# Tuning a minibinder against a BMC domain protein

A histidine, able both to pack and to hydrogen bond, sits midway along a strand at this binding site, with helices nearby. It belongs to our target, a BMC domain-containing protein from Chlorobiales. Every structure here is computed, and every verdict on binding comes from prediction rather than measurement.

Target sequence: MSALGIVETKGFVGALEAANAMLKAGNVELVSKEAIGGGYVAVVVKGEQPAVKHAVEAGAIAAQRAGELISAHMLENPHEHLYRLLSKV

Starting 88-residue binder: LKKKIKFLTITITPDDDDDDDDTLKITIQVGDEIITANVKKNDDDLEDALEKLFSKLDGNVFVVVYIKSDDPEILLRAYIIANKLLRQ

This is the structural model for those sequences.
Amino acid sequence: MSALGIVETKGFVGALEAANAMLKAGNVELVSKEAIGGGYVAVVVKGEQPAVKHAVEAGAIAAQRAGELISAHMLENPHEHLYRLLSKV
Amino acid sequence: LKKKIKFLTITITPDDDDDDDDTLKITIQVGDEIITANVKKNDDDLEDALEKLFSKLDGNVFVVVYIKSDDPEILLRAYIIANKLLRQ
């Protein structure tokens, strides 16, 4: 069962810390890092649901320590088009 | 850590198997607490239900919102609503 994990931070440093923690905590793939303006950044990962859950938890903890954690979400079995909308190569 | 991090699971399923029903069943789980509500399929009713449920959350807890739905439109709408309501 696949899932997306989304961690949003205010500040690039918080986003880097979140991404690093997410990749270390679970067997997940970094899908995108979206700079939204005003200093907000969303880090998106994908993988199997248990791996994404561990990753998002670790990423949220890291974002809280390093900067300002804004939001965190998990989406189970997102439609293929959602992956394309969140993924910018 | 400023806040304790918890997972809040939202499962949204059709309420009725008959077909053409415009009602959804929302099940929310935080820890051992499970709450179920029925709402109509429209953005205002879904947002109102989620807002009520989120207003009960402890302000000292940061929630990771885990959304489950087999309908991709509902999944996206629920994500947008949750992000809007809980975003700092």

The binder's fourth strand pairs with the target strand carrying that histidine, H73. Its first strand rests against a target helix, and its second helix lies over H73 and its neighbors. We compare each mutant with the reference, the best design so far. Swaps always name binder residues.

## A82->G

A82, in the binder's second helix, only grazes target H73. In silico, A82->G should lower affinity, so we discard it. Glycine still grazes H73, but binder F62 and V64 lose packing on target A72 and H73, respectively. Glycine's flexibility may loosen the helix and its surroundings.

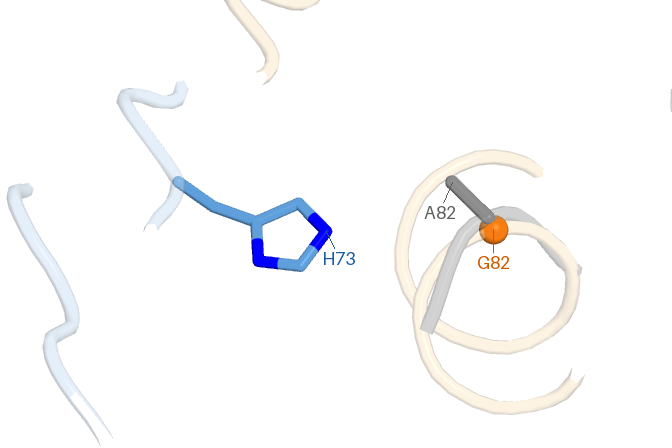
A82->G beside target H73, with the old side chain in gray, the new in orange and target residues in blue. These views use one predicted model apiece and draw its polar contacts as dashes; the discussion ignores those that don't recur across predictions.

## Y66->W

Y66, on the fourth strand, hydrogen bonds to target Q49 and E76 and packs against both and M74. Once Y66->W is made, the binder is predicted to grip about as tightly as the reference. Tryptophan keeps the E76 bond and trades the Q49 bond for packing on target K53, apparently an even exchange. Tyrosine stays.

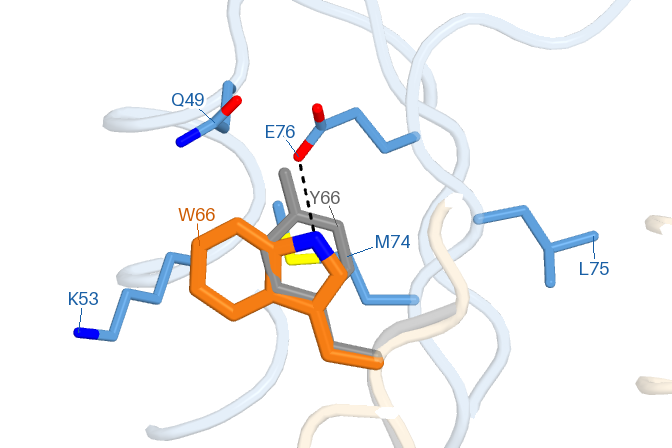
Y66->W near target Q49, K53, M74 and E76.

## L75->H/Y79->H/N83->S

In the second helix, L75 packs on target L75 and P78, Y79 covers target I6, H73 and L75, and N83 brushes target E8, S71 and H73. With these swaps in place, the modelled binder underperforms the reference. Binder H75 finds no steady partner, H79 bonds to target H73 but leaves I6, and S83 hardly reaches the target. Lost hydrophobic cover is a plausible cause, though the swaps cannot be separated.

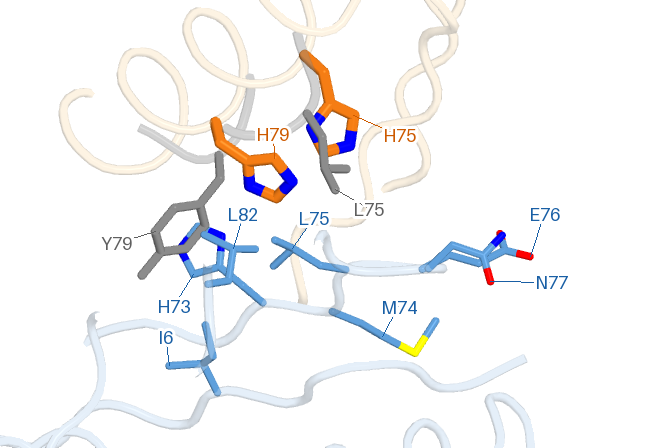
Y79->H and L75->H near target I6, H73 and L75.

## V64->I

V64, on the fourth strand, packs on target V56, A72 and H73. In a word, the prediction for V64->I is "better". Isoleucine keeps those contacts and also reaches E57 and A60 on the target helix. Its extra carbon probably fills spare room, while its branched shape still suits a strand. This mutant becomes the reference.

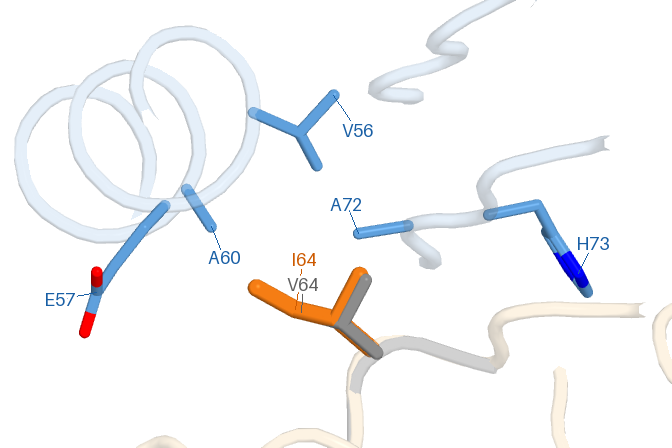
V64->I among target V56, E57, A60, A72 and H73.

## D45->S

D45, in the first helix, has no lasting contact with the target. In silico, D45->S should not alter affinity. Serine makes no contact either, so removing this distant charge seems immaterial. We keep aspartate.

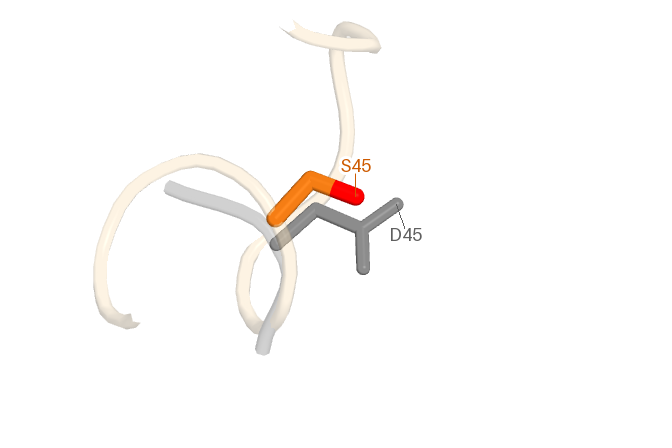
D45->S, with no target residue close enough to draw.

## L76->E

L76, in the second helix, lightly touches target L82. Once L76->E is made, the predicted grip is about the same. Glutamate packs on target L82 and L85, presumably through its carbon stem, while binder Y79 slips off target I6. These changes may cancel, and leucine stays.

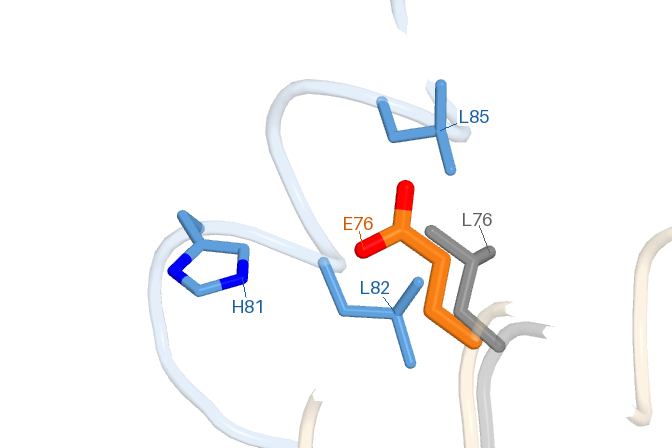
L76->E near target H81, L82 and L85.

## F7->W/Y66->R/S69->T

F7, on the first strand, packs on target K53 and E57. Y66 bonds to target Q49 and E76, and loop residue S69 skims E76. With all three swaps in place, the binder is predicted to outperform the reference, and we carry them forward.

W7 adds packing on target V56 and M74 and a hydrogen bond to E57. R66 gives up target Q49 but forms a salt bridge with E76, while T69 has no steady contact. The broader ring and the charge pairing are both plausible contributors, but this mutant cannot apportion credit.

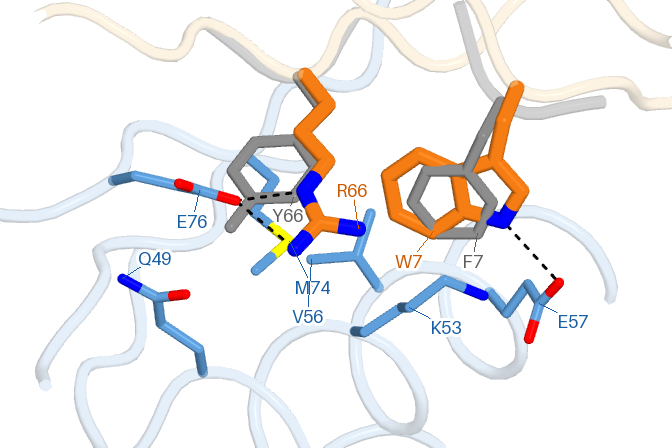
Y66->R and F7->W near target K53, V56, E57, M74 and E76.

## A82->T

A82 still makes only glancing contact with target H73. The one-word prediction for A82->T is "better". Threonine's hydroxyl hydrogen bonds to the histidine, and binder N83 gains a bond to target E8. A small polar group seems well matched to this spot, and T82 joins the reference.

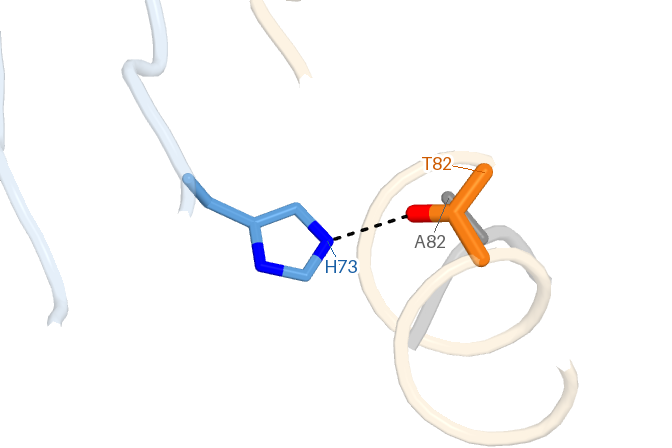
A82->T beside target H73.

## R66->W

R66 packs on target M74 and pairs its charge with target E76. In silico, R66->W should lower affinity. Tryptophan touches more of the target, including Q49 and K53, but replaces the salt bridge with a neutral hydrogen bond. Since it only matched tyrosine earlier, charge appears more useful here than aromatic bulk. Arginine stays.

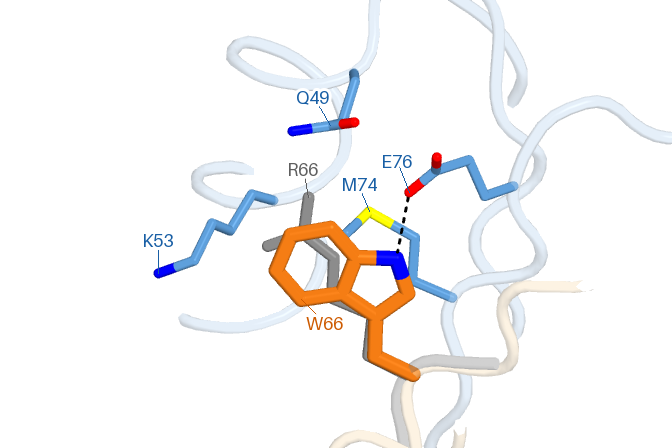
R66->W near target Q49, K53, M74 and E76.

## I64->V

I64 spans target V56, E57, A60 and A72. Once I64->V is made, the binder is expected to grip more loosely than the reference. Valine retains only A72. This reversal supports the idea that isoleucine's reach to the target helix matters, so we keep I64.

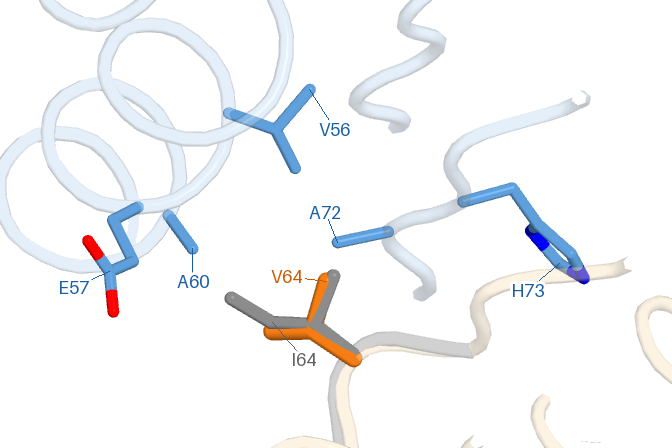
I64->V among target V56, E57, A60 and A72.

## K2->P

K2, in the opening loop, lies against target Q64 and R65. With K2->P in place, the modelled binder matches the reference. Proline keeps Q64 and loses R65, suggesting that the latter contact is worth little. Lysine stays.

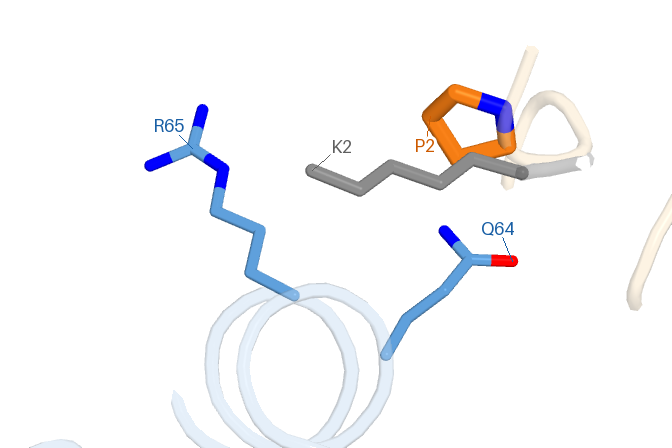
K2->P near target Q64 and R65.

## R66->N/L75->R/N83->R

R66 forms the salt bridge to target E76, binder L75 packs on target L75 and P78, and N83 bonds to target E8 and S71. The prediction for this trio comes down to "neutral", and the reference stands.

N66 holds target E76 by a hydrogen bond, R75 trades hydrophobic packing for bonds to the backbone of target E76 and N77, and R83 reaches target V89. A tie like this can hide opposing effects.

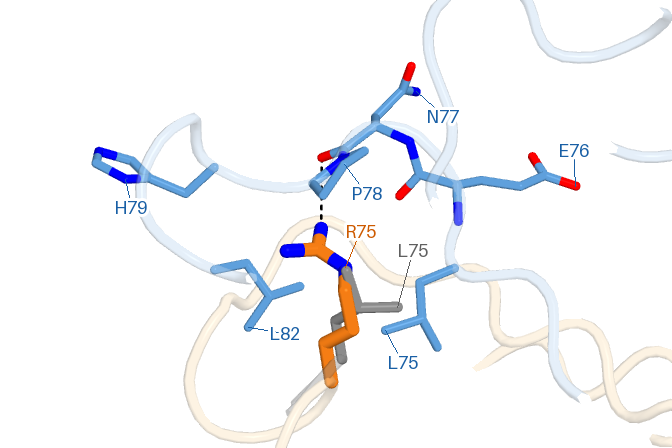
L75->R near target L75, E76, N77 and P78.

## N83->R

Here the swap comes alone, at the asparagine that bonds to target E8 and S71. In silico, N83->R should raise affinity, and it enters the reference. Arginine leaves those partners to bond with the backbone of target L86 and V89, and both it and binder I80 pack on V89. Its length probably lets it secure the end of the target chain. By inference, the other two swaps in the previous mutant together offset this gain.

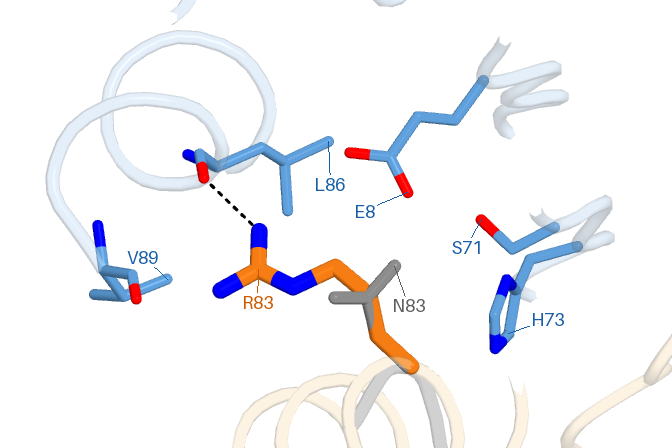
N83->R near target E8, S71, L86 and V89.

## F62->L/V65->M/Y79->F

On the fourth strand, F62 covers target L69 through A72, and V65 makes backbone bonds to target A72 and M74. Helix residue Y79 packs on target H73, L75 and L86. Once these swaps are made, the predicted grip is far looser, and we reject them.

M65 and F79 preserve their predecessors' contacts, but L62 loses target I70, S71 and A72, and the binder's opening residues lose their hold on target Q64 and A60. Removing the ring at 62 is a likely cause, though it is not tested alone.

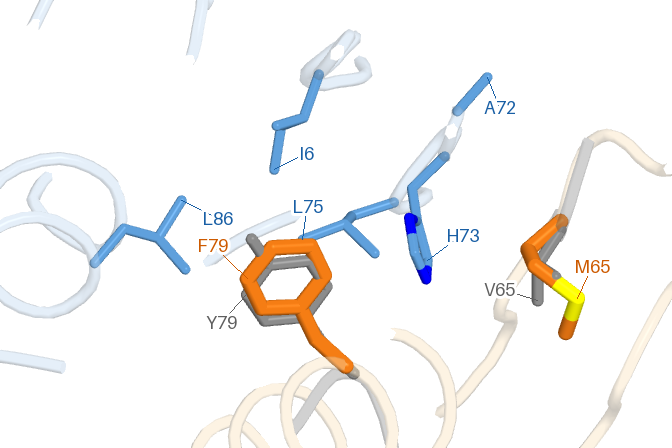
Y79->F and V65->M near target I6, A72, H73, L75 and L86.

## R66->M/I67->M/L75->A

R66 pairs with target E76, and its neighbor I67 makes backbone bonds to target M74 and E76. Both I67 and binder L75 pack on target L75. With these swaps in place, the binder is predicted to fall far short of the reference.

M67 keeps the strand pairing, but M66 cannot form the salt bridge, A75 has no steady contact, and binder Y79 leaves target L75. Losing charge pairing and hydrophobic cover together may explain the drop.

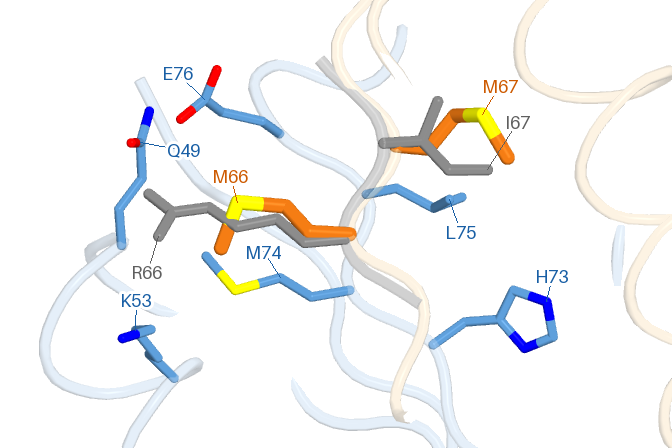
I67->M and R66->M near target K53, M74, L75 and E76.

## R66->P

R66 rests on target M74 and bridges to E76, between binder residues that pair with the target backbone. For R66->P, the prediction is "worse", by a wide margin. Proline keeps only M74, while binder W7 loses target V56 and M74, and I64 loses target A60. Besides removing the charge, proline lacks a backbone NH and probably distorts the strand. We keep R66.

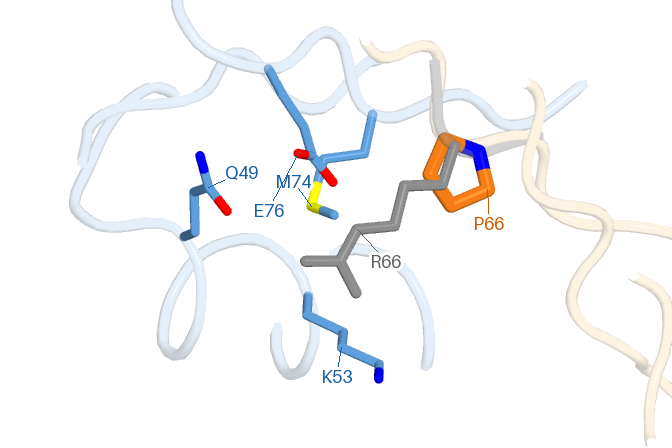
R66->P near target M74 and E76.

## K2->P

In the current reference, K2 touches target Q64 and sits near the like charge of R65. In silico, K2->P should again leave affinity unchanged. Proline keeps Q64 and removes the possible repulsion to no evident benefit, so lysine remains.

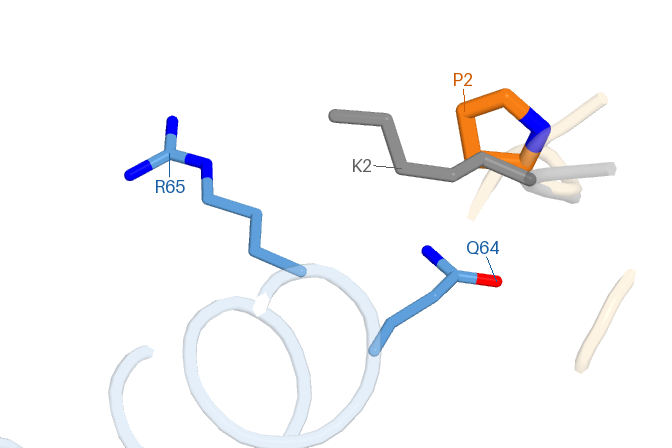
K2->P beside target Q64 and R65.

## R83->S

R83 bonds to the backbone of target L86 and V89. Once R83->S is made, the binder is expected to hold on more loosely. Serine merely brushes target E8, S71 and H73, and seems too short to reach the chain's end. Arginine stays.

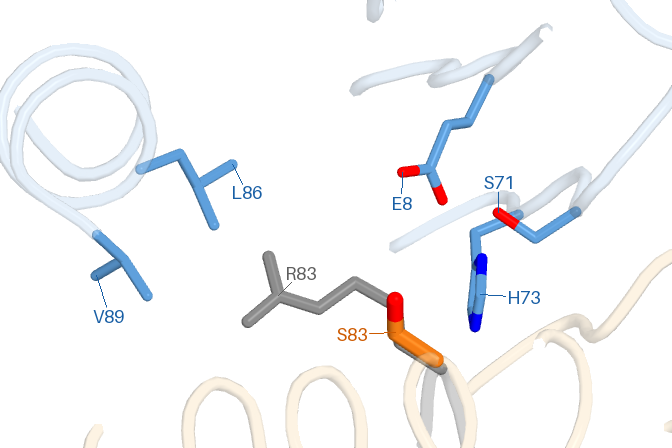
R83->S near target E8, S71, H73, L86 and V89.

## T82->I

T82 hydrogen bonds to target H73. With T82->I in place, the modelled binder underperforms the reference. Isoleucine is similarly branched but has no hydroxyl, and it only grazes the histidine. Together with the alanine and glycine results, this suggests that the hydrogen bond matters more than bulk. We keep threonine.

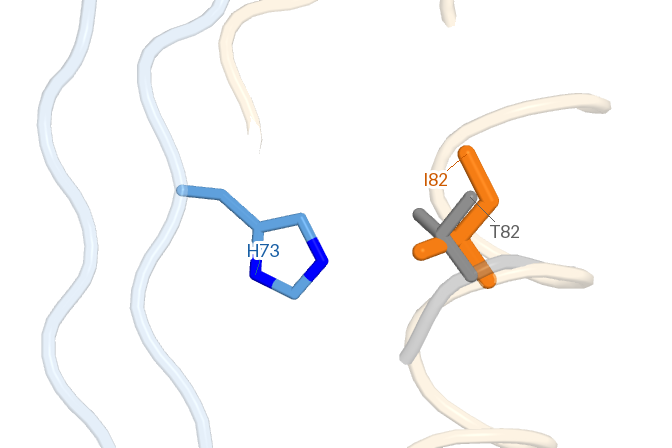
T82->I beside target H73.

## What the target wants

The best design carries F7->W/V64->I/Y66->R/S69->T/A82->T/N83->R. It is predicted to bind far better than the start, with a confidently modelled interface.

Final sequence: LKKKIKWLTITITPDDDDDDDDTLKITIQVGDEIITANVKKNDDDLEDALEKLFSKLDGNVFVIVRIKTDDPEILLRAYIITRKLLRQ

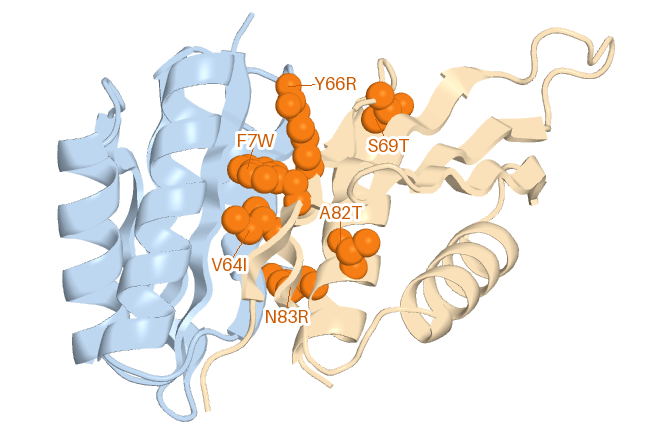
The final complex, with the target in pale blue, the binder in pale orange and side chains that differ from the start as orange spheres.

The predictions favor an intact fourth strand, with binder V65 and I67 pairing with the backbone of target A72, M74 and E76. Around it they favor isoleucine at 64 to reach the target helix, arginine at 66 to meet target E76, threonine at 82 to bond with target H73, and arginine at 83 to reach the backbone of target L86 and V89.

Evidence from combined swaps also points to large hydrophobic side chains: binder W7 over target V56 and M74, F62 over target L69 through A72, and binder L75 and Y79 around target L75. The swaps tried at binder positions 2, 45 and 76 make little predicted difference.

The predictions disfavor proline in the pairing strand, glycine or isoleucine at 82, shorter side chains at 64 and 83, and giving up the salt bridge at 66 for a larger contact surface.